Student: One serine stands out on this target, the Carrier domain-containing protein from Verrucomicrobiaceae, because carrier domains typically hold their cofactor on a serine like it. What does a binder meet there? Here are the two chains.
Target: MSSNPNRDPETLRRTLLTLVNEELPRLHGRTPQDWPPVSSDTQLFETGRLDSLSILHLIGAIEDHTGQPVPDWLVSMKYFQSIETITQTFGHEPTHSNA
Starting binder, a 92-residue minibinder: SEEEEEEKLERIARYMAAITIIDVMRAGELPDNEEEIEELVKEGEEEFKKTLKELAEELGIDEEEGKEILEYFKEVLKEKLYKILEERKENN

Predicted starting complex, target first:
Amino acid sequence: MSSNPNRDPETLRRTLLTLVNEELPRLHGRTPQDWPPVSSDTQLFETGRLDSLSILHLIGAIEDHTGQPVPDWLVSMKYFQSIETITQTFGHEPTHSNA
Amino acid sequence: SEEEEEEKLERIARYMAAITIIDVMRAGELPDNEEEIEELVKEGEEEFKKTLKELAEELGIDEEEGKEILEYFKEVLKEKLYKILEERKENN
Repeated sequence: MSSNPNRDPETLRRTLLTLVNEELPRLHGRTPQDWPPVSSDTQLFETGRLDSLSILHLIGAIEDHTGQPVPDWLVSMKYFQSIETITQTFGHEPTHSNA
Repeated sequence: SEEEEEEKLERIARYMAAITIIDVMRAGELPDNEEEIEELVKEGEEEFKKTLKELAEELGIDEEEGKEILEYFKEVLKEKLYKILEERKENN
């Protein structure tokens, strides 16, 4: 039941920012002119640059952080709208099963 | 293990189907009939094939596994699109 310090929301936020701003552009052969950096508050779907491969990489990073699969019903605009939203959703409250 | 790898591939297909639905909703392209569903499935298939090609090295997917996951993706996507179509018909 204890939280893992390496699994805190700030670690996930930094991981996702690095992924989106550094790793994904490198993998897609993009430059900063083609792939302007986002902040945690940037509305990812409004950028027009978040393709299927990028979303799959985001999901992988989340799963590496939580140690659990992302439920596919959470893969939606509501829960993936920004890095901040992803961090709040997955960074410290992965489940509510306390029944 | 082989079961864990199979479950991961199926999960990727479900993620891709959910992502495709996101794209459809953002574009305002929700289907009104079965012909539009078939069109959306064909478009989703083409996009998924591109994504699989880019992921092949990272996931270690061989050609046969790719064909299986693609078929599963198409089934899941079609199911989601039919549910959307049915809900729209019931509400109208």

Tutor: That serine is the target's Ser52. Around it lie greasy side chains, among them Phe45, Leu53, Ile55, Leu56, Ile59, Val75 and Met77, with two acids, Glu63 and Asp72, close by. The starting binder covers this patch mostly with its first helix, where Tyr15 reaches Leu56, Ile59 and Glu63, Ile19 and Met16 sit over Ser52, and Arg11 pairs with Glu63. Nothing here has been tested at the bench: the structures and the outcomes alike are computed.

Student: Start with helix 3 of the binder. What does alanine in place of Val76 do?

Tutor: The predicted effect is positive, so this design becomes the current lead. The contacts don't explain it. Neither valine nor alanine holds steady contact with the target, and elsewhere the model even loses the salt bridge from the binder's Arg11 to Glu63 and the contact between its Ile22 and Val75.

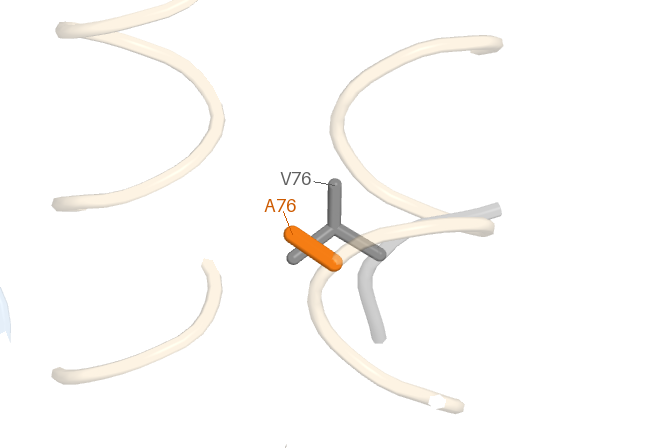
Close-up of alanine in place of the binder's Val76, with the old side chain gray, the new one orange and the target's residues blue, though none is close enough to be drawn. Throughout, dashed lines are the polar contacts of just the one model drawn; only those that persist from model to model count as bonds in the text.

Student: Next, three swaps at once in the binder: threonine in place of Arg14, tyrosine in place of Ala18 and serine in place of Glu58. How does that design compare?

Tutor: It is strongly disfavored by the calculation, and the current lead stays. In the lead, Arg14 forms a salt bridge with the target's Asp72, Ala18 touches Val75 and Glu58 hydrogen-bonds to His57. The new design has no reliable predicted placement, so its contacts can't be read. Tyrosine may simply be too bulky where alanine fits, but the three swaps can't be separated.

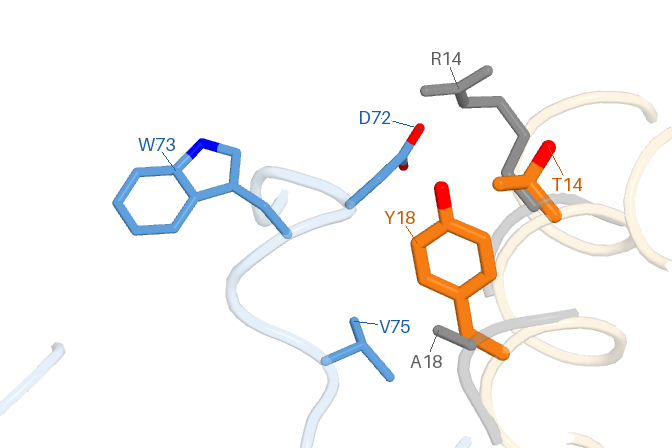
Close-up of tyrosine in place of the binder's Ala18 and threonine in place of its Arg14, with the target's Asp72, Trp73 and Val75.

Student: What about a single swap, histidine in place of the binder's Arg11?

Tutor: The predicted effect is strongly negative, and the lead is unchanged. Both side chains rest against the target's Pro69, so the listed contacts don't account for the drop. One possible reason is charge: histidine is usually less positive than arginine, and the acidic Glu63 is nearby.

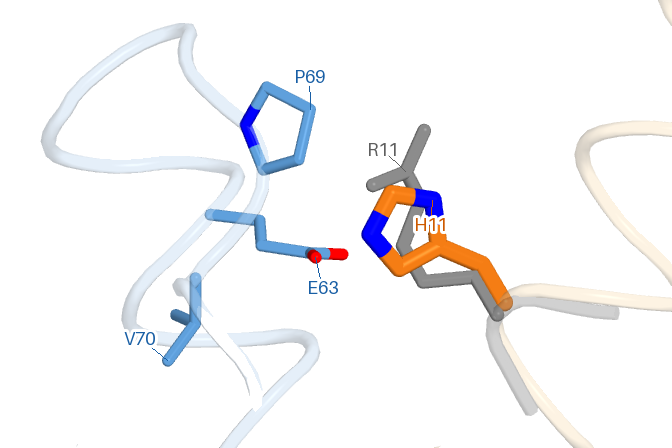
Close-up of histidine in place of the binder's Arg11, with the target's Glu63, Pro69 and Val70.

Student: Now take tyrosine in place of Arg14, arginine in place of Tyr15 and asparagine in place of Ala18, all on the binder's first helix.

Tutor: The calculation disfavors this combination by a wide margin, so the lead holds. Tyr15 is its busiest residue: it lies against the target's Leu56, Ile59, Val70, Asp72 and Val75, and hydrogen-bonds to Glu63 and to the backbone of Val70. No dependable placement is predicted for the new design. Arginine probably suits those greasy neighbors less well than an aromatic ring, though all three swaps share the result.

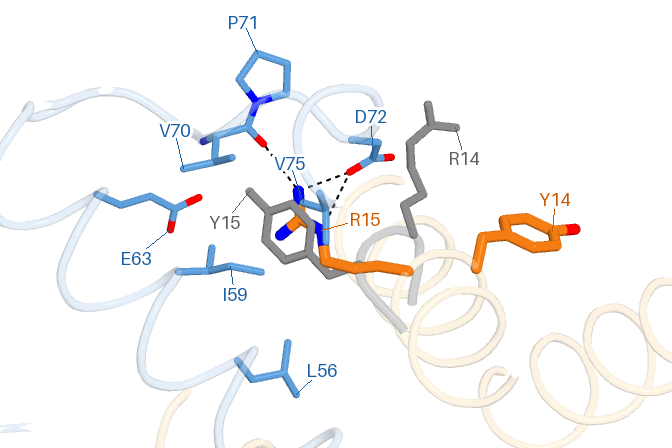
Close-up of arginine in place of the binder's Tyr15 and tyrosine in place of its Arg14, with target residues including Leu56, Ile59, Glu63 and Asp72.

Student: Met16 of the binder sits over the serine. Does tryptophan in its place help or hurt?

Tutor: It hurts, by prediction: the effect is negative, and the lead remains. Tryptophan keeps methionine's contacts with the target's Ser52 and Leu56 and adds Leu53. More contact doesn't mean a better design here; perhaps the larger ring system crowds the site.

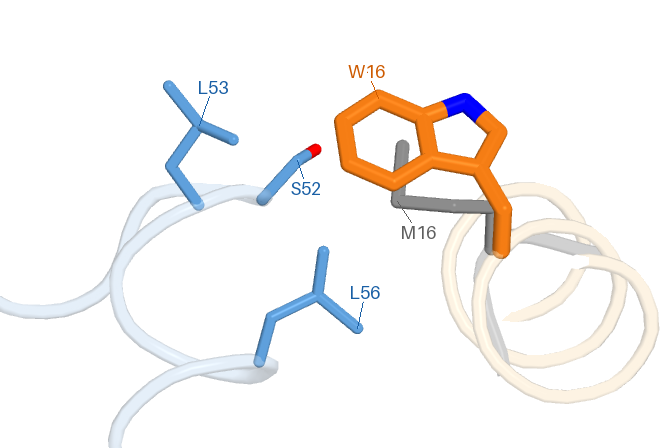
Close-up of tryptophan in place of the binder's Met16, with the target's Ser52, Leu53 and Leu56.

Student: Three more on the binder's first helix: tyrosine in place of Arg11, valine in place of Ile19 and lysine in place of Ile22.

Tutor: A strongly negative predicted effect, so nothing is carried forward. In the lead, Arg11 touches the target's Pro69, Ile19 lies on Ser52 and Ile55, and Ile22 meets Phe45, Ser76 and Met77. The new design can't be placed with any certainty. Lysine probably sets an unwelcome charge against Phe45 and Met77, but its share of the loss is unknown.

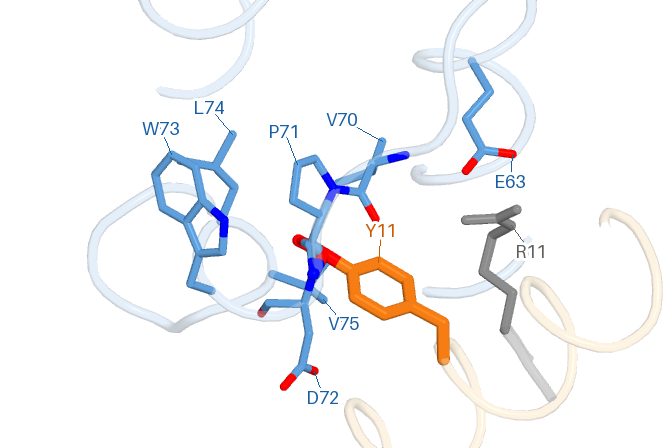
Close-up of tyrosine in place of the binder's Arg11, with target residues including Glu63, Val70, Asp72 and Val75.

Student: Consider histidine in place of Arg14, asparagine in place of Leu55 and glutamine in place of Lys80, again in the binder.

Tutor: This trio is strongly disfavored by the calculation, and the current lead survives. Arg14 and Lys80 both form salt bridges with the target's Asp72, while Leu55 rests on Leu53. The model finds no trustworthy placement for the new design. Weaker positive charge around Asp72 is a likely factor, though the swaps aren't tested apart.

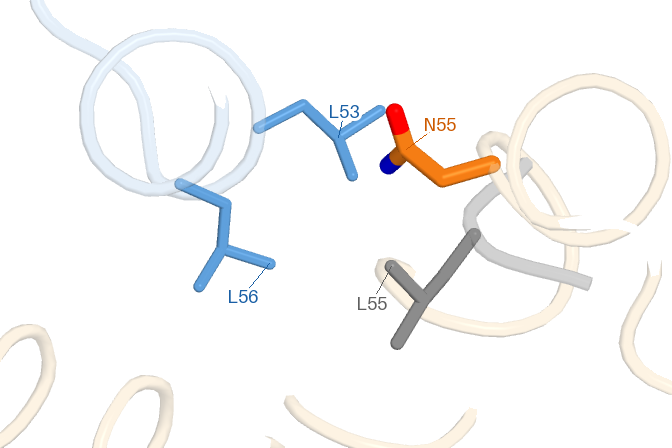
Close-up of asparagine in place of the binder's Leu55, laid onto the earlier design's pose, with the target's Leu53 and Leu56.

Student: Then phenylalanine in place of Asp23, glutamate in place of Lys42 and tyrosine in place of Glu58 in the binder?

Tutor: The predicted effect is positive, and this design is the new current lead. Asp23 has no steady contact, whereas Phe23 reaches the target's Asp51 and Ile55. Glu58 hydrogen-bonds to His57; Tyr58 lies against both His57 and Leu56. Position 42 touches nothing before or after. The two rings plausibly help by covering greasy surface, but the credit belongs to the set.

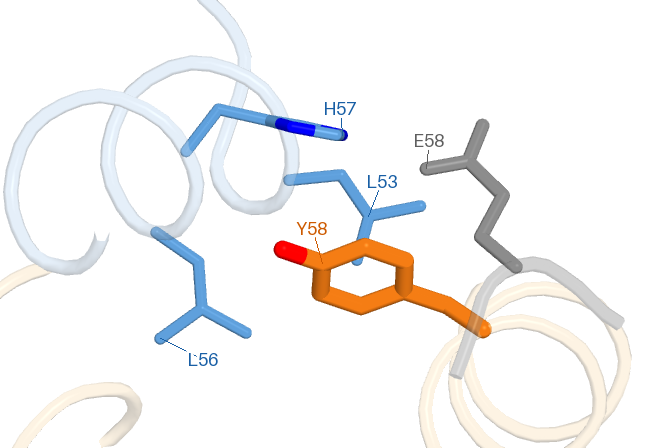
Close-up of tyrosine in place of the binder's Glu58, with the target's Leu53, Leu56 and His57.

Student: Back to the binder's first helix: phenylalanine in place of Tyr15, leucine in place of Ile19 and glutamine in place of Arg26.

Tutor: Strongly negative, the calculation says, so the lead stays. Phe15 keeps most of tyrosine's packing but loses the hydrogen bonds to the target's Glu63 and Val70 backbone, as expected without a hydroxyl. Leu19 gains Phe45 and Val75. Gln26 hydrogen-bonds to the backbone of Phe45 but gives up Met77, and the binder's Phe23 loses Asp51 and Ile55. Which swap costs most is unclear.

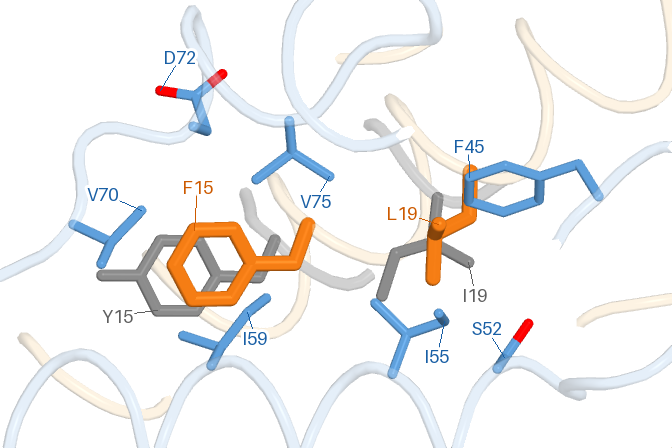
Close-up of phenylalanine in place of the binder's Tyr15 and leucine in place of its Ile19, with target residues including Phe45, Ser52, Ile55 and Asp72.

Student: Keep phenylalanine in place of Tyr15 and glutamine in place of Arg26, but put proline in place of Ile19. Where does that land?

Tutor: Again the predicted effect is strongly negative against the current lead, which is kept. This time the binder has no settled placement, so no new contacts can be listed. Proline tends to break helices, a likely problem at position 19, but the other two swaps already accompany a large loss without it.

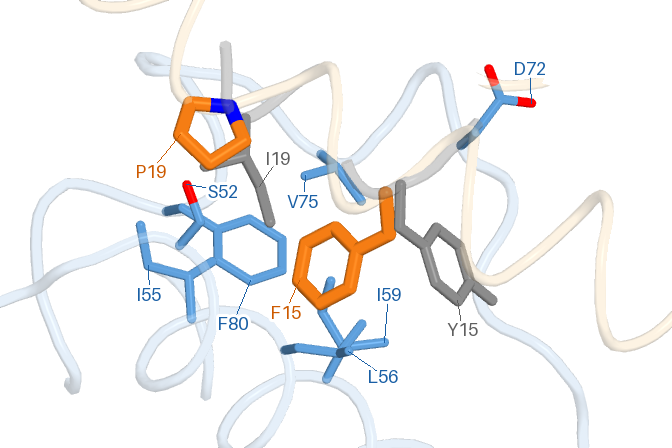
Close-up of phenylalanine in place of the binder's Tyr15 and proline in place of its Ile19, laid onto the earlier design's pose, with target residues including Ser52, Ile55, Leu56 and Asp72.

Student: How about glycine in place of Arg14, glycine in place of Tyr15 and lysine in place of Glu54 in the binder?

Tutor: The calculation strongly disfavors it, and the lead stands. The binder is now predicted to sit differently on the target. Gly14 only grazes Leu50, Gly15 makes faint contact with Phe45, Leu50 and Ile55, and Lys54 loses Glu54's slight touch on Leu53. Glycine has no side chain to replace the lost salt bridge or ring, which probably matters, but the loss belongs to all three.

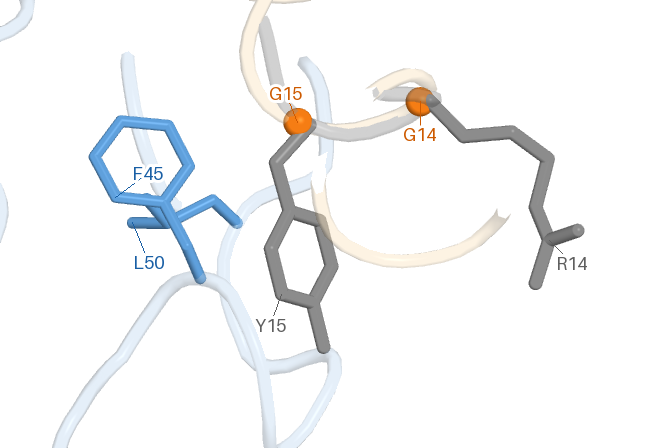
Close-up of glycine in place of the binder's Tyr15 and Arg14, with the old binder laid onto the new pose and the target's Phe45 and Leu50.

Student: A gentler one: valine in place of the binder's Ile12?

Tutor: The predicted effect is neutral, so the current lead isn't replaced. Both side chains rest on the target's Leu56. Valine is only slightly smaller and just as greasy, which would fit the lack of change.

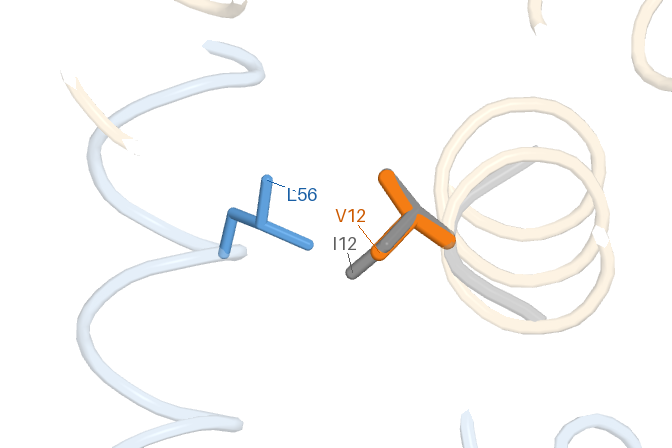
Close-up of valine in place of the binder's Ile12, with the target's Leu56.

Student: Next come methionine in place of Ile12, tryptophan in place of Arg14 and valine in place of Tyr58, all in the binder.

Tutor: Strongly negative by prediction; the lead holds. Met12 still reaches the target's Leu56. Trp14 stays against Asp72 but, having no charge, can't keep the salt bridge. Val58 loses tyrosine's contacts with Leu56 and His57. The contacts point to positions 14 and 58, without proving either responsible.

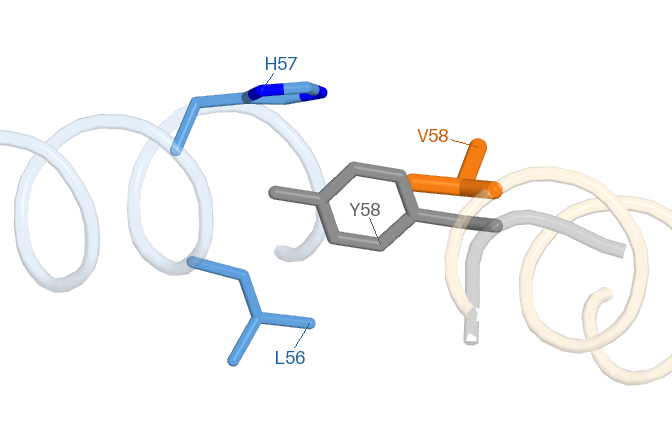
Close-up of valine in place of the binder's Tyr58, with the target's Leu56 and His57.

Student: Suppose the binder takes aspartate in place of Phe23, glutamate in place of Lys53 and glutamate in place of Tyr58.

Tutor: That design is disfavored by the calculation, and the lead stays. Asp23 loses the contacts with the target's Asp51 and Ile55. Glu58 hydrogen-bonds to His57 but no longer covers Leu56. Position 53 has no steady contact either way. Losing two aromatic rings is a reasonable explanation, though it rests on a combined result.

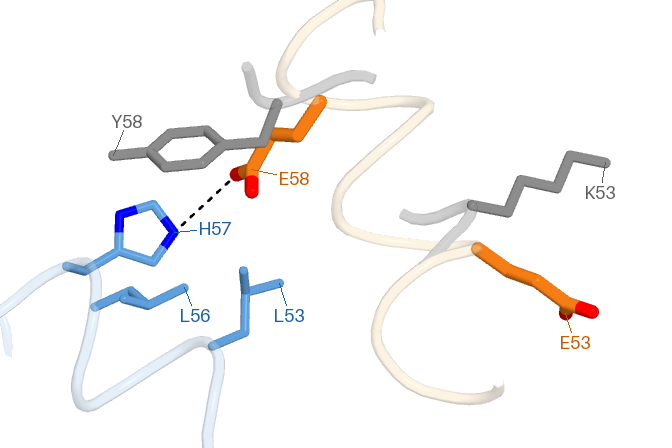
Close-up of glutamate in place of the binder's Tyr58 and Lys53, with the target's Leu53, Leu56 and His57.

Student: And with aspartate in place of Phe23 and glutamate in place of Tyr58 again, but valine in place of Ile37 as the third swap?

Tutor: The predicted effect is negative here too, so the lead is unchanged. Asp23 has no steady contact, and Glu58 merely brushes the target's Leu53 and His57. Position 37 doesn't touch the target before or after. The pair at 23 and 58 now accompanies a loss twice, with different partners, which strengthens the case for the rings without separating them.

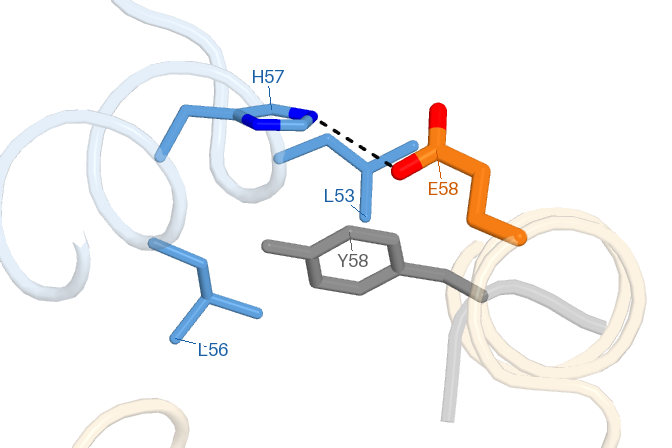
Close-up of glutamate in place of the binder's Tyr58, with the target's Leu53, Leu56 and His57.

Student: Now glutamate in place of Met25, glutamine in place of Glu36 and lysine in place of Ala56 in the binder.

Tutor: This set is favored by the calculation and becomes the current lead. Its contacts offer little explanation: Glu25 barely reaches the target's Met77, and positions 36 and 56 have no steady contact before or after. The cause stays open.

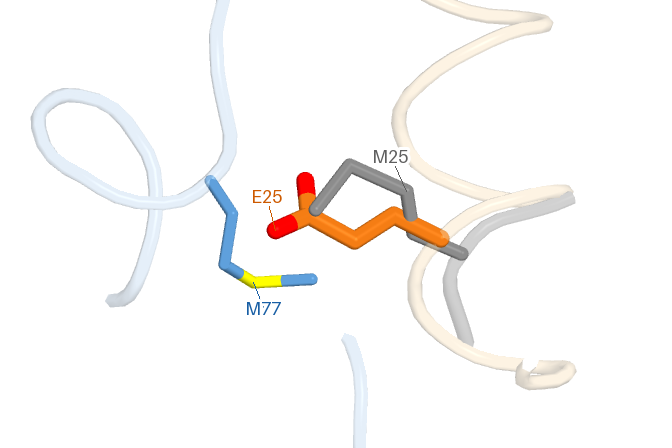
Close-up of glutamate in place of the binder's Met25, with the target's Met77.

Student: From there, try glutamine in place of Arg11, proline in place of Tyr15 and methionine in place of Glu54 in the binder.

Tutor: The predicted effect is strongly negative, and the lead remains. In this lead Arg11 again pairs with the target's Glu63; uncharged Gln11 can't, and only skims Pro69. Pro15 keeps faint contact with Ile59, Asp72 and Val75. Met54 does settle on Leu53, but the binder's Ile12 and Tyr58 both lose Leu56. The swaps can't be weighed separately.

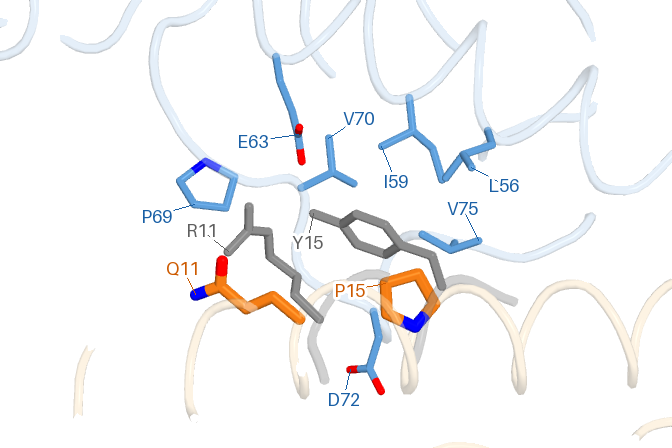
Close-up of proline in place of the binder's Tyr15 and glutamine in place of its Arg11, with target residues including Ile59, Glu63, Pro69 and Asp72.

Student: What of alanine in place of Phe23, phenylalanine in place of Glu54 and tryptophan in place of Tyr58, still in the binder?

Tutor: Negative, according to the calculation, so the lead is kept. Ala23 loses the target's Phe45 and Asp51, probably because it is too small to reach them. Phe54 makes no steady contact, and Trp58 holds the same Leu53, Leu56 and His57 as tyrosine. Elsewhere, the binder's Ile19 gains Leu56, Glu25 gains Met77 and Arg26 gains a hydrogen bond to the backbone of Phe45, while Ile12 loses Leu56. These gains don't offset the loss.

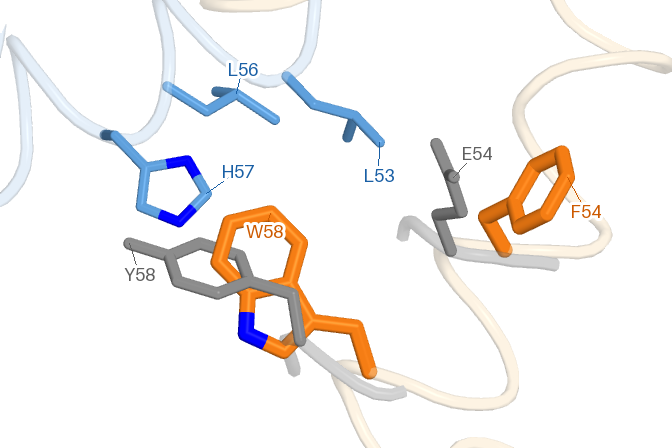
Close-up of tryptophan in place of the binder's Tyr58 and phenylalanine in place of its Glu54, with the target's Leu53, Leu56 and His57.

Student: So which design is the overall best?

Tutor: The one that brings in Glu25, Gln36 and Lys56, on top of Ala76, Phe23, Glu42 and Tyr58. It is predicted to be far better than the start, with a confidently modelled interface.
Final binder: SEEEEEEKLERIARYMAAITIIFVERAGELPDNEEQIEELVEEGEEEFKKTLKELKEYLGIDEEEGKEILEYFKEALKEKLYKILEERKENN

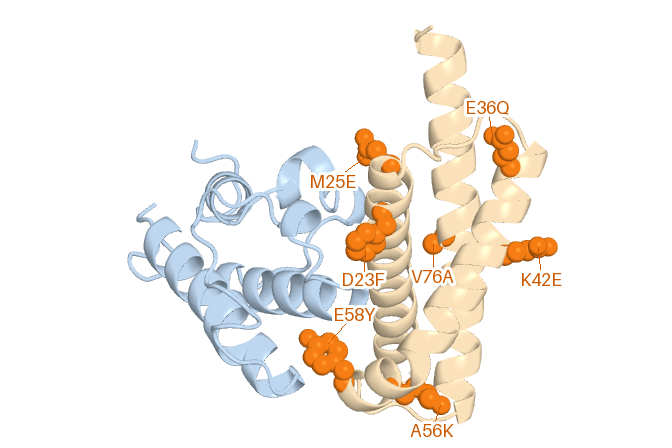
The whole final complex, with the target pale blue, the binder pale orange and the side chains that differ from the start shown as orange spheres.

Student: What, then, does this target want from a binder?

Tutor: The predictions favor a first helix that is greasy in the middle and positive where it meets the target's acids. Tyr15 is central, with a ring for Leu56, Ile59 and Val75 and hydrogen bonds to Glu63 and the Val70 backbone. Arginine, phenylalanine, glycine and proline there all appear in strongly disfavored designs, though always with other swaps.

Keep arginine at 11, near Glu63; histidine alone is costly. Arg14 and Lys80 suit Asp72, and no design that replaces Arg14 does well, but that evidence is always combined.

Position 12 tolerates isoleucine or valine against Leu56. Methionine at 16 is preferred to tryptophan. Ile19 and Ile22 suit the greasy surface around Ile55, Phe45 and Met77, and Ala18 suits its tight spot by Val75, though their replacements are only tested in groups.

Aromatic rings at 23 and 58 are favored as a pair, reaching out to Phe45, Asp51, Leu53, Leu56 and His57. Their separate shares are unknown.

Avoid charge against the greasy patch, proline or glycine within the first helix, and extra bulk added just to gain contacts. Keep some humility too: the favored swaps at 76 and at 25, 36 and 56 have no clear explanation in the contacts.